# Substitutions in a minibinder against a bacterial EndoU nuclease domain

Target, an EndoU nuclease domain-containing protein from Cyanobacteriota: MNNHSSGNIPSGVDVNSLSQINSQQRIHILDSDTTGGGHGPGRGISGKSEFPASWSDEQIINYISEVIQDPNSRWVQRTGQPGSKYTIAGKPVRWQIEGTRDSVNIRVIVEPDGRGIITAFPTNLPKNP

Starting minibinder, 92 residues: VTRRELLRFFRRELEAAMEAKGWSPEERRKALRILDSPEFQDELLRAAENFRRRIEGPGGRITRDFVRRNRPVLSQLLRELFAEANPELFDF

Structure prediction before any mutation:
Amino acid sequence: MNNHSSGNIPSGVDVNSLSQINSQQRIHILDSDTTGGGHGPGRGISGKSEFPASWSDEQIINYISEVIQDPNSRWVQRTGQPGSKYTIAGKPVRWQIEGTRDSVNIRVIVEPDGRGIITAFPTNLPKNP
Amino acid sequence: VTRRELLRFFRRELEAAMEAKGWSPEERRKALRILDSPEFQDELLRAAENFRRRIEGPGGRITRDFVRRNRPVLSQLLRELFAEANPELFDF
Repeated sequence: MNNHSSGNIPSGVDVNSLSQINSQQRIHILDSDTTGGGHGPGRGISGKSEFPASWSDEQIINYISEVIQDPNSRWVQRTGQPGSKYTIAGKPVRWQIEGTRDSVNIRVIVEPDGRGIITAFPTNLPKNP
Repeated sequence: VTRRELLRFFRRELEAAMEAKGWSPEERRKALRILDSPEFQDELLRAAENFRRRIEGPGGRITRDFVRRNRPVLSQLLRELFAEANPELFDF
């Protein structure tokens, strides 16, 4: 019936580990790679929103980590049945995490039982033409 | 069912979801490109067959009756694979 799971940090998720952003995840989020991303200021990628130009790359990464660790951030399960750790296809479920910093709404997509951080982007800023 | 028949079912499910959510023409084009990818189609059909095997056991095949009985789960499978293929685009 309900395909949403909304609330606080899910039981069993280690947000301290999950919020560690490695170099490949940083490149994806800021500069892009073959799977997407590219939300860094000034990257100019068509159809992509950008984090504010006043935010350094390091500040962006820090805000993403903060949103993941913040107990007030809203978690929404995006794949799998509510409460499951794996999808019908047997893949780790993905969660959407939402928080706000400096009036910018930040959405982070994670696989807590898989690849960790998948991507992050602002949701209330314009996309490039 | 044949591969073609099963893919037609999934296309109808995708089109219904896009209409219900009011997706933009750009979003629709991206979704159809993903569905038309042979690699995505192979993964989708493999996942559907694996689901069938889990609930009916080995042996047999996906039938029209199986699809009708399990439409909600198959539709969810489609949506999950789309969310994995393009996590920024789809909000099912």

The site on the target was made of loops and strands. Its loops carried the basic residues Lys48, Arg78, Lys91 and Arg94, along with His39 and the nonpolar pair Ile88 and Ala89, while its strands contributed Ile109, Ile118, Thr119 and Phe121. The binder faced this surface with helices 3 and 4 and its C-terminal loop.

All structures and effects on binding were computed by a predictive model rather than measured. Each design was built on and compared with the reference, the best sequence up to that point, initially the starting minibinder.

## 1. E84L/P87A/D91P

E84L/P87A/D91P gave a poorer predicted binder. In the reference, Glu84 on helix 4 formed a salt bridge with target Lys91. In the binder's loop, Pro87 rested on target Ile109 and Thr119, and Asp91 paired with target Arg78. The variant could not be placed reliably, but losing acidic groups beside a basic surface plausibly contributed.

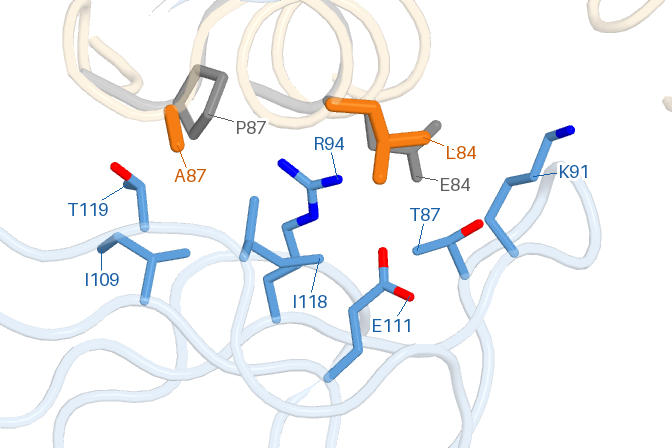
E84L and P87A near target Lys91, Arg94, Ile109 and Thr119, with old side chains gray, new ones orange and target residues blue. In every panel, a dashed line is a polar contact in that particular model; some don't hold up in repeat predictions, and the text doesn't count them.

## 2. E84R/E88R/F92M

E84R/E88R/F92M was expected to reduce affinity sharply. The binder's loop residue Glu88 had hydrogen-bonded to target His39 and Thr119, lain against Phe121 and paired with Lys48, while binder Phe92 bonded through its backbone to target Arg78. No dependable binding mode emerged. Arginines at 84 and 88 would put positive charge beside target lysines, suggesting repulsion.

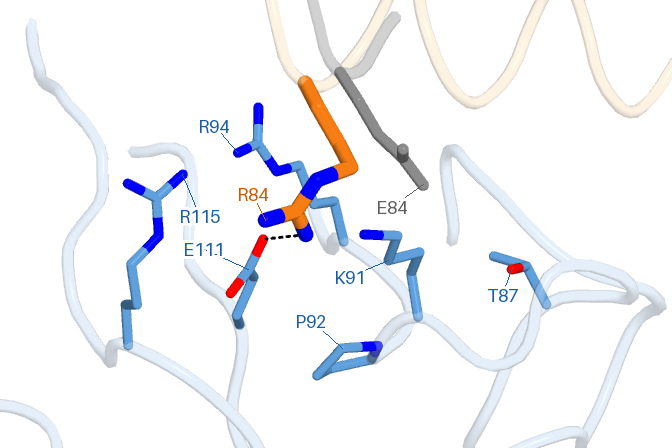
E84R beside target Lys91 and Arg94.

## 3. L81Q/E88R

With L81Q/E88R, the design was a much poorer predicted binder. Leu81 on helix 4 had only grazed target Lys91, so reversing the charge of the well-connected Glu88 seems the likelier cause. Neither substitution was tested alone, and the modelled placement was too uncertain to interpret.

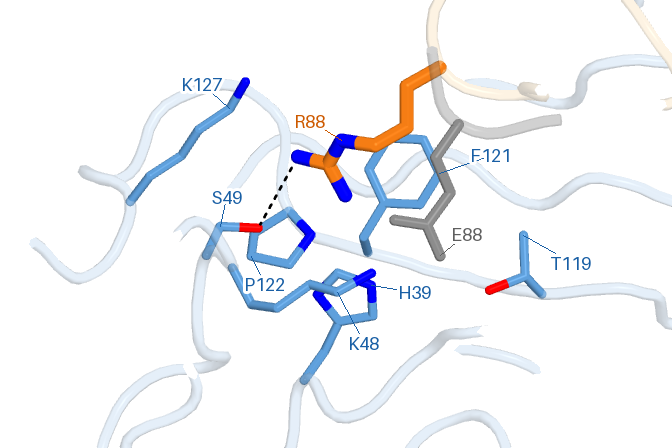
E88R among target His39, Lys48, Thr119 and Phe121.

## 4. E80D

E80D was expected to enhance affinity greatly, and this design became the reference. Glu80 on helix 4 had touched target Thr79 and Thr87 and hydrogen-bonded to the target backbone at Gly80 and Ile88. Aspartate, one methylene shorter, kept all but the Ile88 bond, and binder Glu88 gained packing against target Thr119. The shorter acid may have let the helix seat more comfortably, outweighing the lost hydrogen bond.

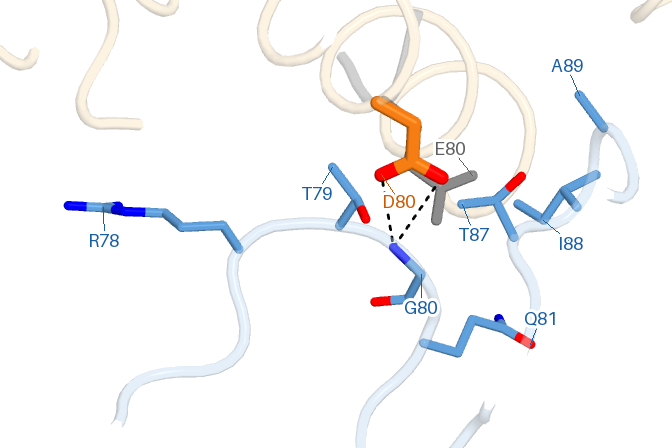
E80D beside target Thr79, Gly80, Thr87 and Ile88.

## 5. R54W/E84D

A much poorer predicted binder resulted from R54W/E84D. Arg54 on helix 3 had hydrogen-bonded to the backbone of target Ile88, whereas tryptophan found no lasting contact. Binder Asp84 kept the salt bridge to target Lys91 and exchanged packing on Arg94 for a salt bridge, but sat near the target's acidic Glu111. The lost hydrogen bond, charge repulsion or both could be responsible.

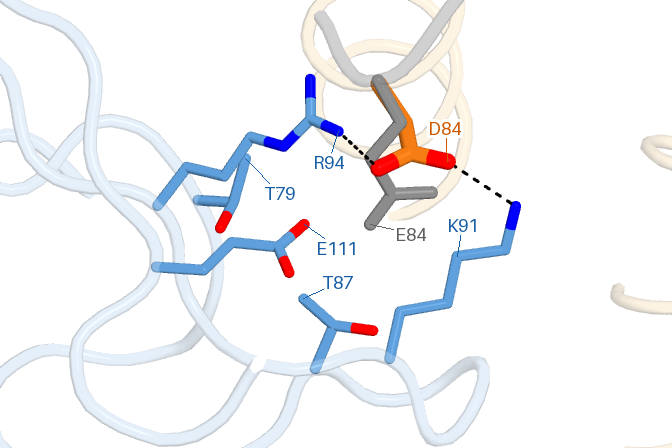
E84D with target Lys91, Arg94 and Glu111.

## 6. V73L

V73L left predicted affinity essentially unchanged and was not kept. Valine and leucine at this helix 4 position both leaned on target Ile88, suggesting that either aliphatic side chain served.

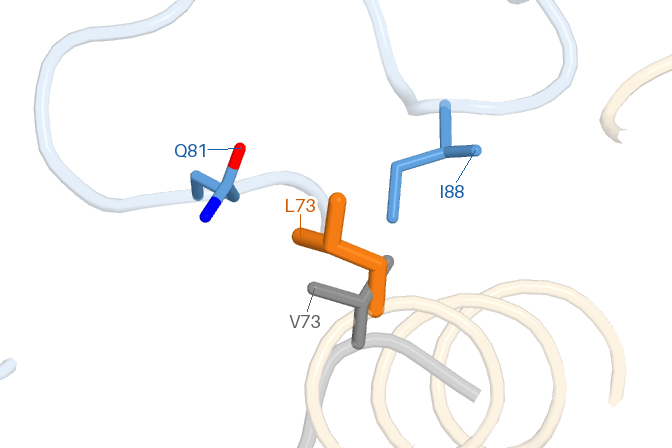
V73L near target Gln81 and Ile88.

## 7. I55R/R79F/E88D

The combination I55R/R79F/E88D was expected to reduce affinity. Position 55 on helix 3 stayed out of contact, while the new Phe79 on helix 4 met target Met1. Binder Asp88 retained target Lys48 and Phe121 but lost His39 and Thr119, so its shorter reach may have been costly here.

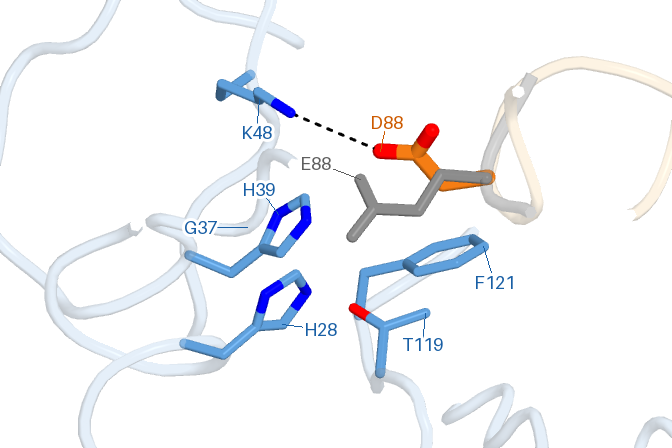
E88D with target His39, Lys48, Thr119 and Phe121.

## 8. A47G

A47G made neither a better nor a poorer predicted binder, and the reference stood. Ala47 on helix 3 had only brushed target Ala89, and glycine gave up that contact at little apparent cost.

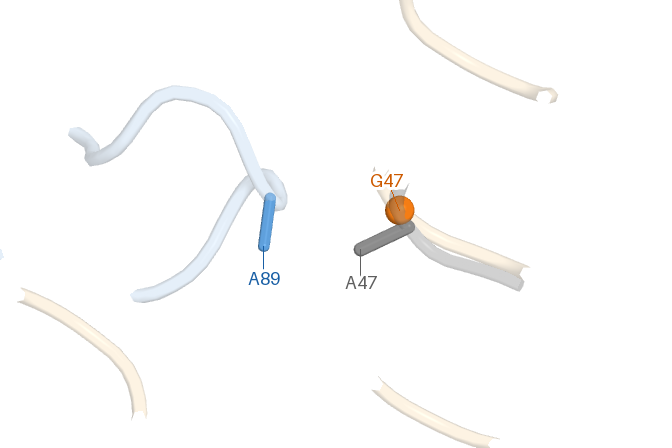
A47G opposite target Ala89.

## 9. E84D/E88Q

For E84D/E88Q, a large reduction in affinity was expected. Binder Asp84 again paired with target Lys91 and Arg94 while lying close to Glu111. Neutral Gln88 kept only a hydrogen bond to target His39, losing Lys48, Thr119 and Phe121. Both substitutions plausibly worsened the match of charges.

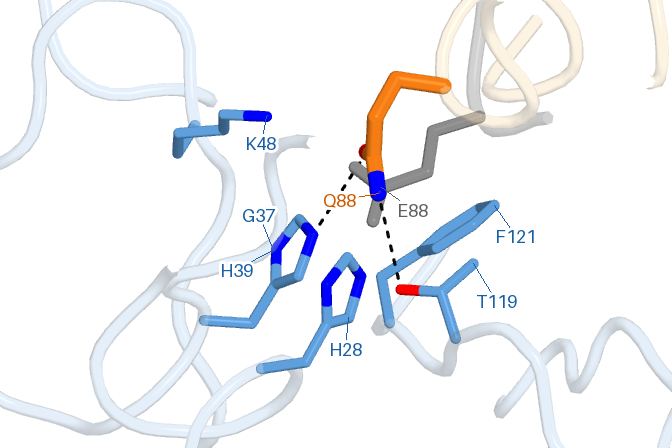
E88Q near target His39, Lys48 and Thr119.

## 10. A47W/A83Y/E88H

A47W/A83Y/E88H produced a far poorer predicted binder. The alanines, on helices 3 and 4, had scarcely reached the target. Trp47 now lay against target Ala89 and Lys91, and Tyr83 against target Arg78 and Thr79. However, binder Glu43 and Glu84 lost their salt bridges to Lys91, binder Phe51 left target Ile88, and His88 retained only target Phe121. Added aromatic packing apparently could not offset these losses.

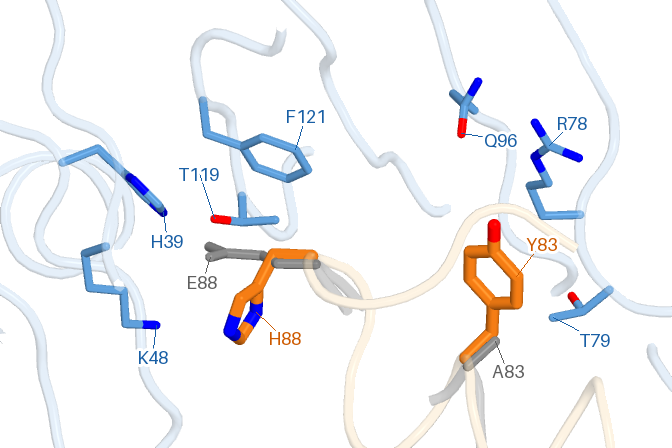
E88H and A83Y with target Lys48, Arg78, Thr79 and Phe121.

## 11. E19A/V73L/F90P

E19A/V73L/F90P yielded a better predicted binder, which became the reference. Position 19 on helix 1 made no regular contact before or after, while Leu73 touched target Gln81 as well as Ile88. In the binder's loop, Pro90 lightly met target Arg78, which Phe90 had not engaged, and Leu89 gained a backbone hydrogen bond to that arginine, although Glu88 lost target Thr119. Because V73L alone had been neutral, proline shaping the loop is a reasonable but unproven explanation.

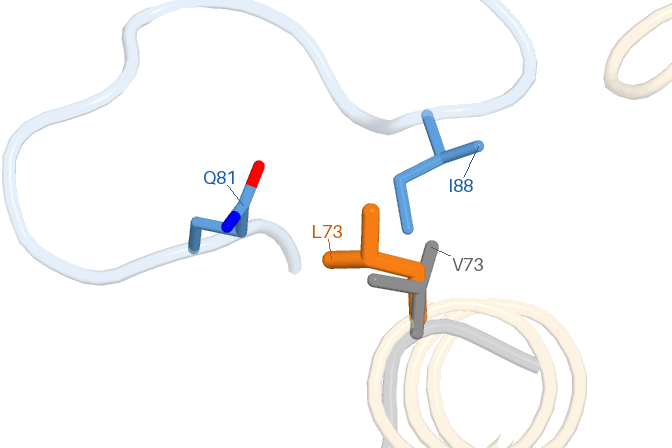
V73L beside target Gln81 and Ile88.

## 12. F51L/E88D/L89S

Predicted affinity stayed about level with F51L/E88D/L89S, so the reference was retained. Leu51 on helix 3 covered target Ile88 as phenylalanine had, and Asp88 held target His39, Lys48 and Phe121. Binder Ser89 and the Pro87 backbone added hydrogen bonds to target Arg78, while Pro87 left target Ile109 and Thr119, and Leu73 left target Gln81. Gains and losses may have cancelled.

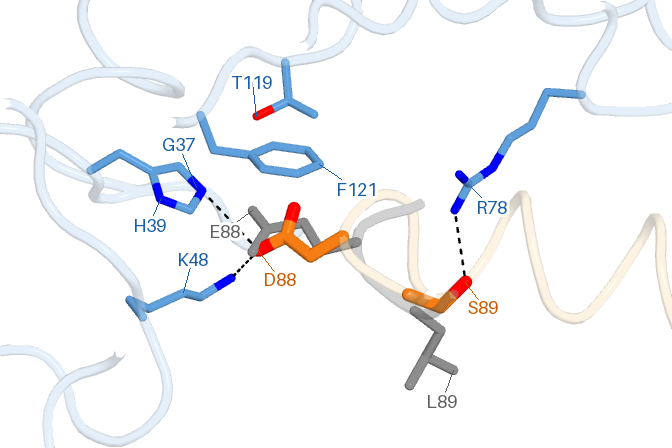
E88D and L89S with target His39, Lys48, Arg78 and Phe121.

## 13. K21G/L81E

K21G/L81E was expected to reduce affinity. Lys21 on helix 1 had only skimmed target Asn2, a contact glycine lacked. Binder Glu81 formed a new salt bridge with target Lys91, while Glu84 switched its own from Lys91 to target Arg94. These contacts do not clearly explain the decline. Glycine in a helix, or a charge replacing leucine, might have unsettled the binder's fold.

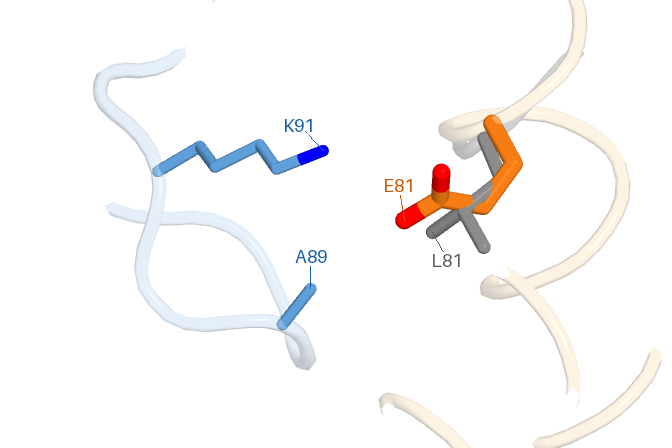
L81E near target Ala89 and Lys91.

## 14. E84S/E88L/F92L

The E84S/E88L/F92L design was a much poorer predicted binder. Ser84 offered only a backbone hydrogen bond to target Arg94, Leu88 touched only target Phe121, and Leu92 lost a faint contact with target Met1. Salt bridges to target Lys91 and Lys48 disappeared, as did that between binder Asp91 and target Arg78, again pointing to the value of acidic side chains.

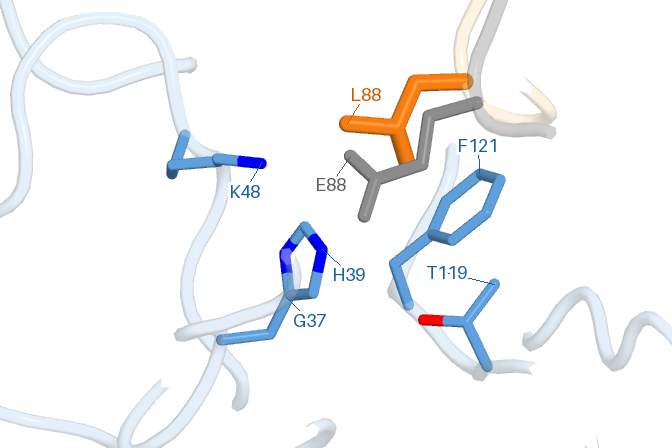
E88L among target His39, Lys48 and Phe121.

## 15. A17E/F51L/L73E

Reduced affinity was expected from A17E/F51L/L73E. Position 17 on helix 1 remained outside the interface, and Leu51 preserved contact with target Ile88. Binder Glu73 also touched Ile88 but lost target Gln81. A carboxylate probably suited that nonpolar neighbour less well than valine or leucine did.

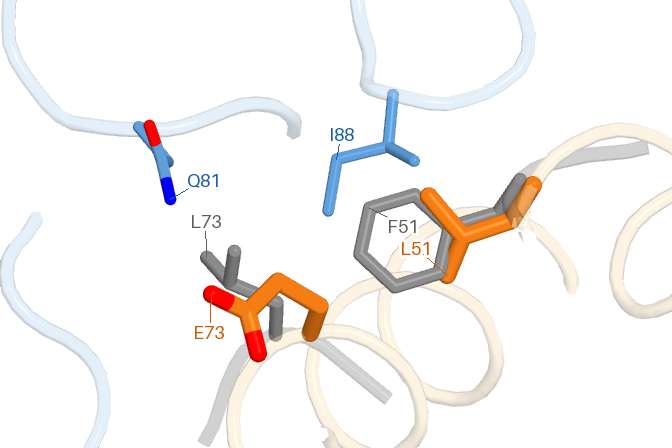
L73E and F51L near target Gln81 and Ile88.

## 16. E43P/F51Y/D80Y

E43P/F51Y/D80Y made a far poorer predicted binder. On helix 3, Glu43 had paired with target Lys91 and Phe51 had covered target Ile88, while Asp80 on helix 4 had nestled against target Thr79, Gly80 and Thr87. No trustworthy arrangement was obtained for the variant. Proline may have distorted the helix, and tyrosine may have been too bulky at position 80.

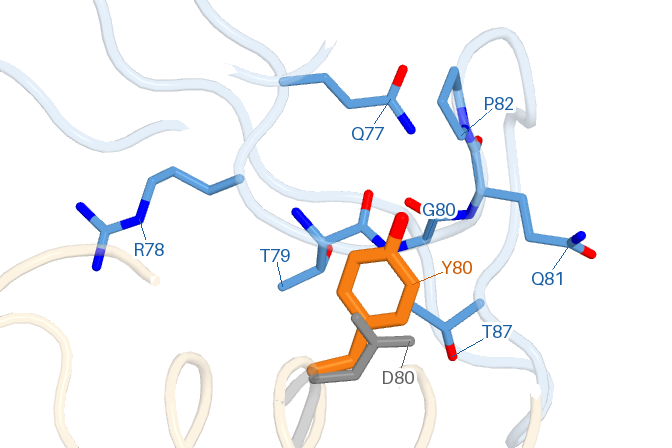
D80Y laid onto the reference's pose, beside target Thr79, Gly80 and Thr87.

## 17. F82I/L89S

F82I/L89S was expected to enhance affinity, and both substitutions were kept. Position 82 on helix 4 had no persistent target contact with either side chain. Ser89 preserved leucine's backbone hydrogen bond to target Arg78 and added one through its hydroxyl. Binder Pro87 also bonded to Arg78 through its backbone, leaving target Ile109 and Thr119, while binder Asp91 stopped packing against that arginine. Glu88 regained its hydrogen bond to target Thr119, and Glu27 on helix 2 paired with target Lys127. L89S had also appeared in the neutral design 12 and was never tested alone, so the gain belongs to the pair.

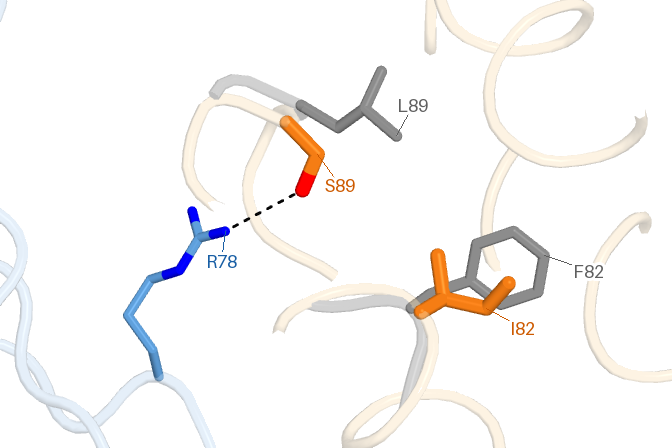
L89S and F82I with target Arg78.

## What this target wants from a binder

The best design, a far better predicted binder than the start, carried E19A/V73L/E80D/F82I/L89S/F90P: VTRRELLRFFRRELEAAMAAKGWSPEERRKALRILDSPEFQDELLRAAENFRRRIEGPGGRITRDFVRRNRPLLSQLLRDLIAEANPESPDF

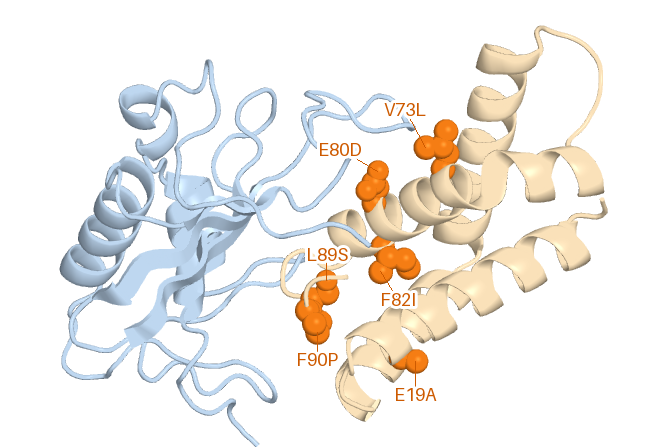
The final complex, with the target pale blue, the binder pale orange and side chains that differ from the start as orange spheres.

The predictions favor acidic side chains of the appropriate length. The clearest case is aspartate at binder position 80, against target Thr79, Gly80 and Thr87, the only gain traced to a single substitution. Glutamate is favored at 84, facing target Lys91 and Arg94, with binder Glu43 also pairing with Lys91. At 88, glutamate reaches target His39, Lys48, Thr119 and Phe121, although aspartate was tolerated in one combination.

Around target Ile88, the predictions favor nonpolar side chains at binder positions 51, 73 and 77, with Arg54 bonding to the target backbone. They also favor a loop that offers hydrogen bonds to target Arg78, as the one containing Pro87, Ser89 and Pro90 did.

On evidence from combined substitutions, the predictions argue against removing or reversing the charge at binder positions 84 and 88, shortening Glu84, placing an acid at 73 or 81, and introducing bulky aromatics at 47, 54, 80 or 83.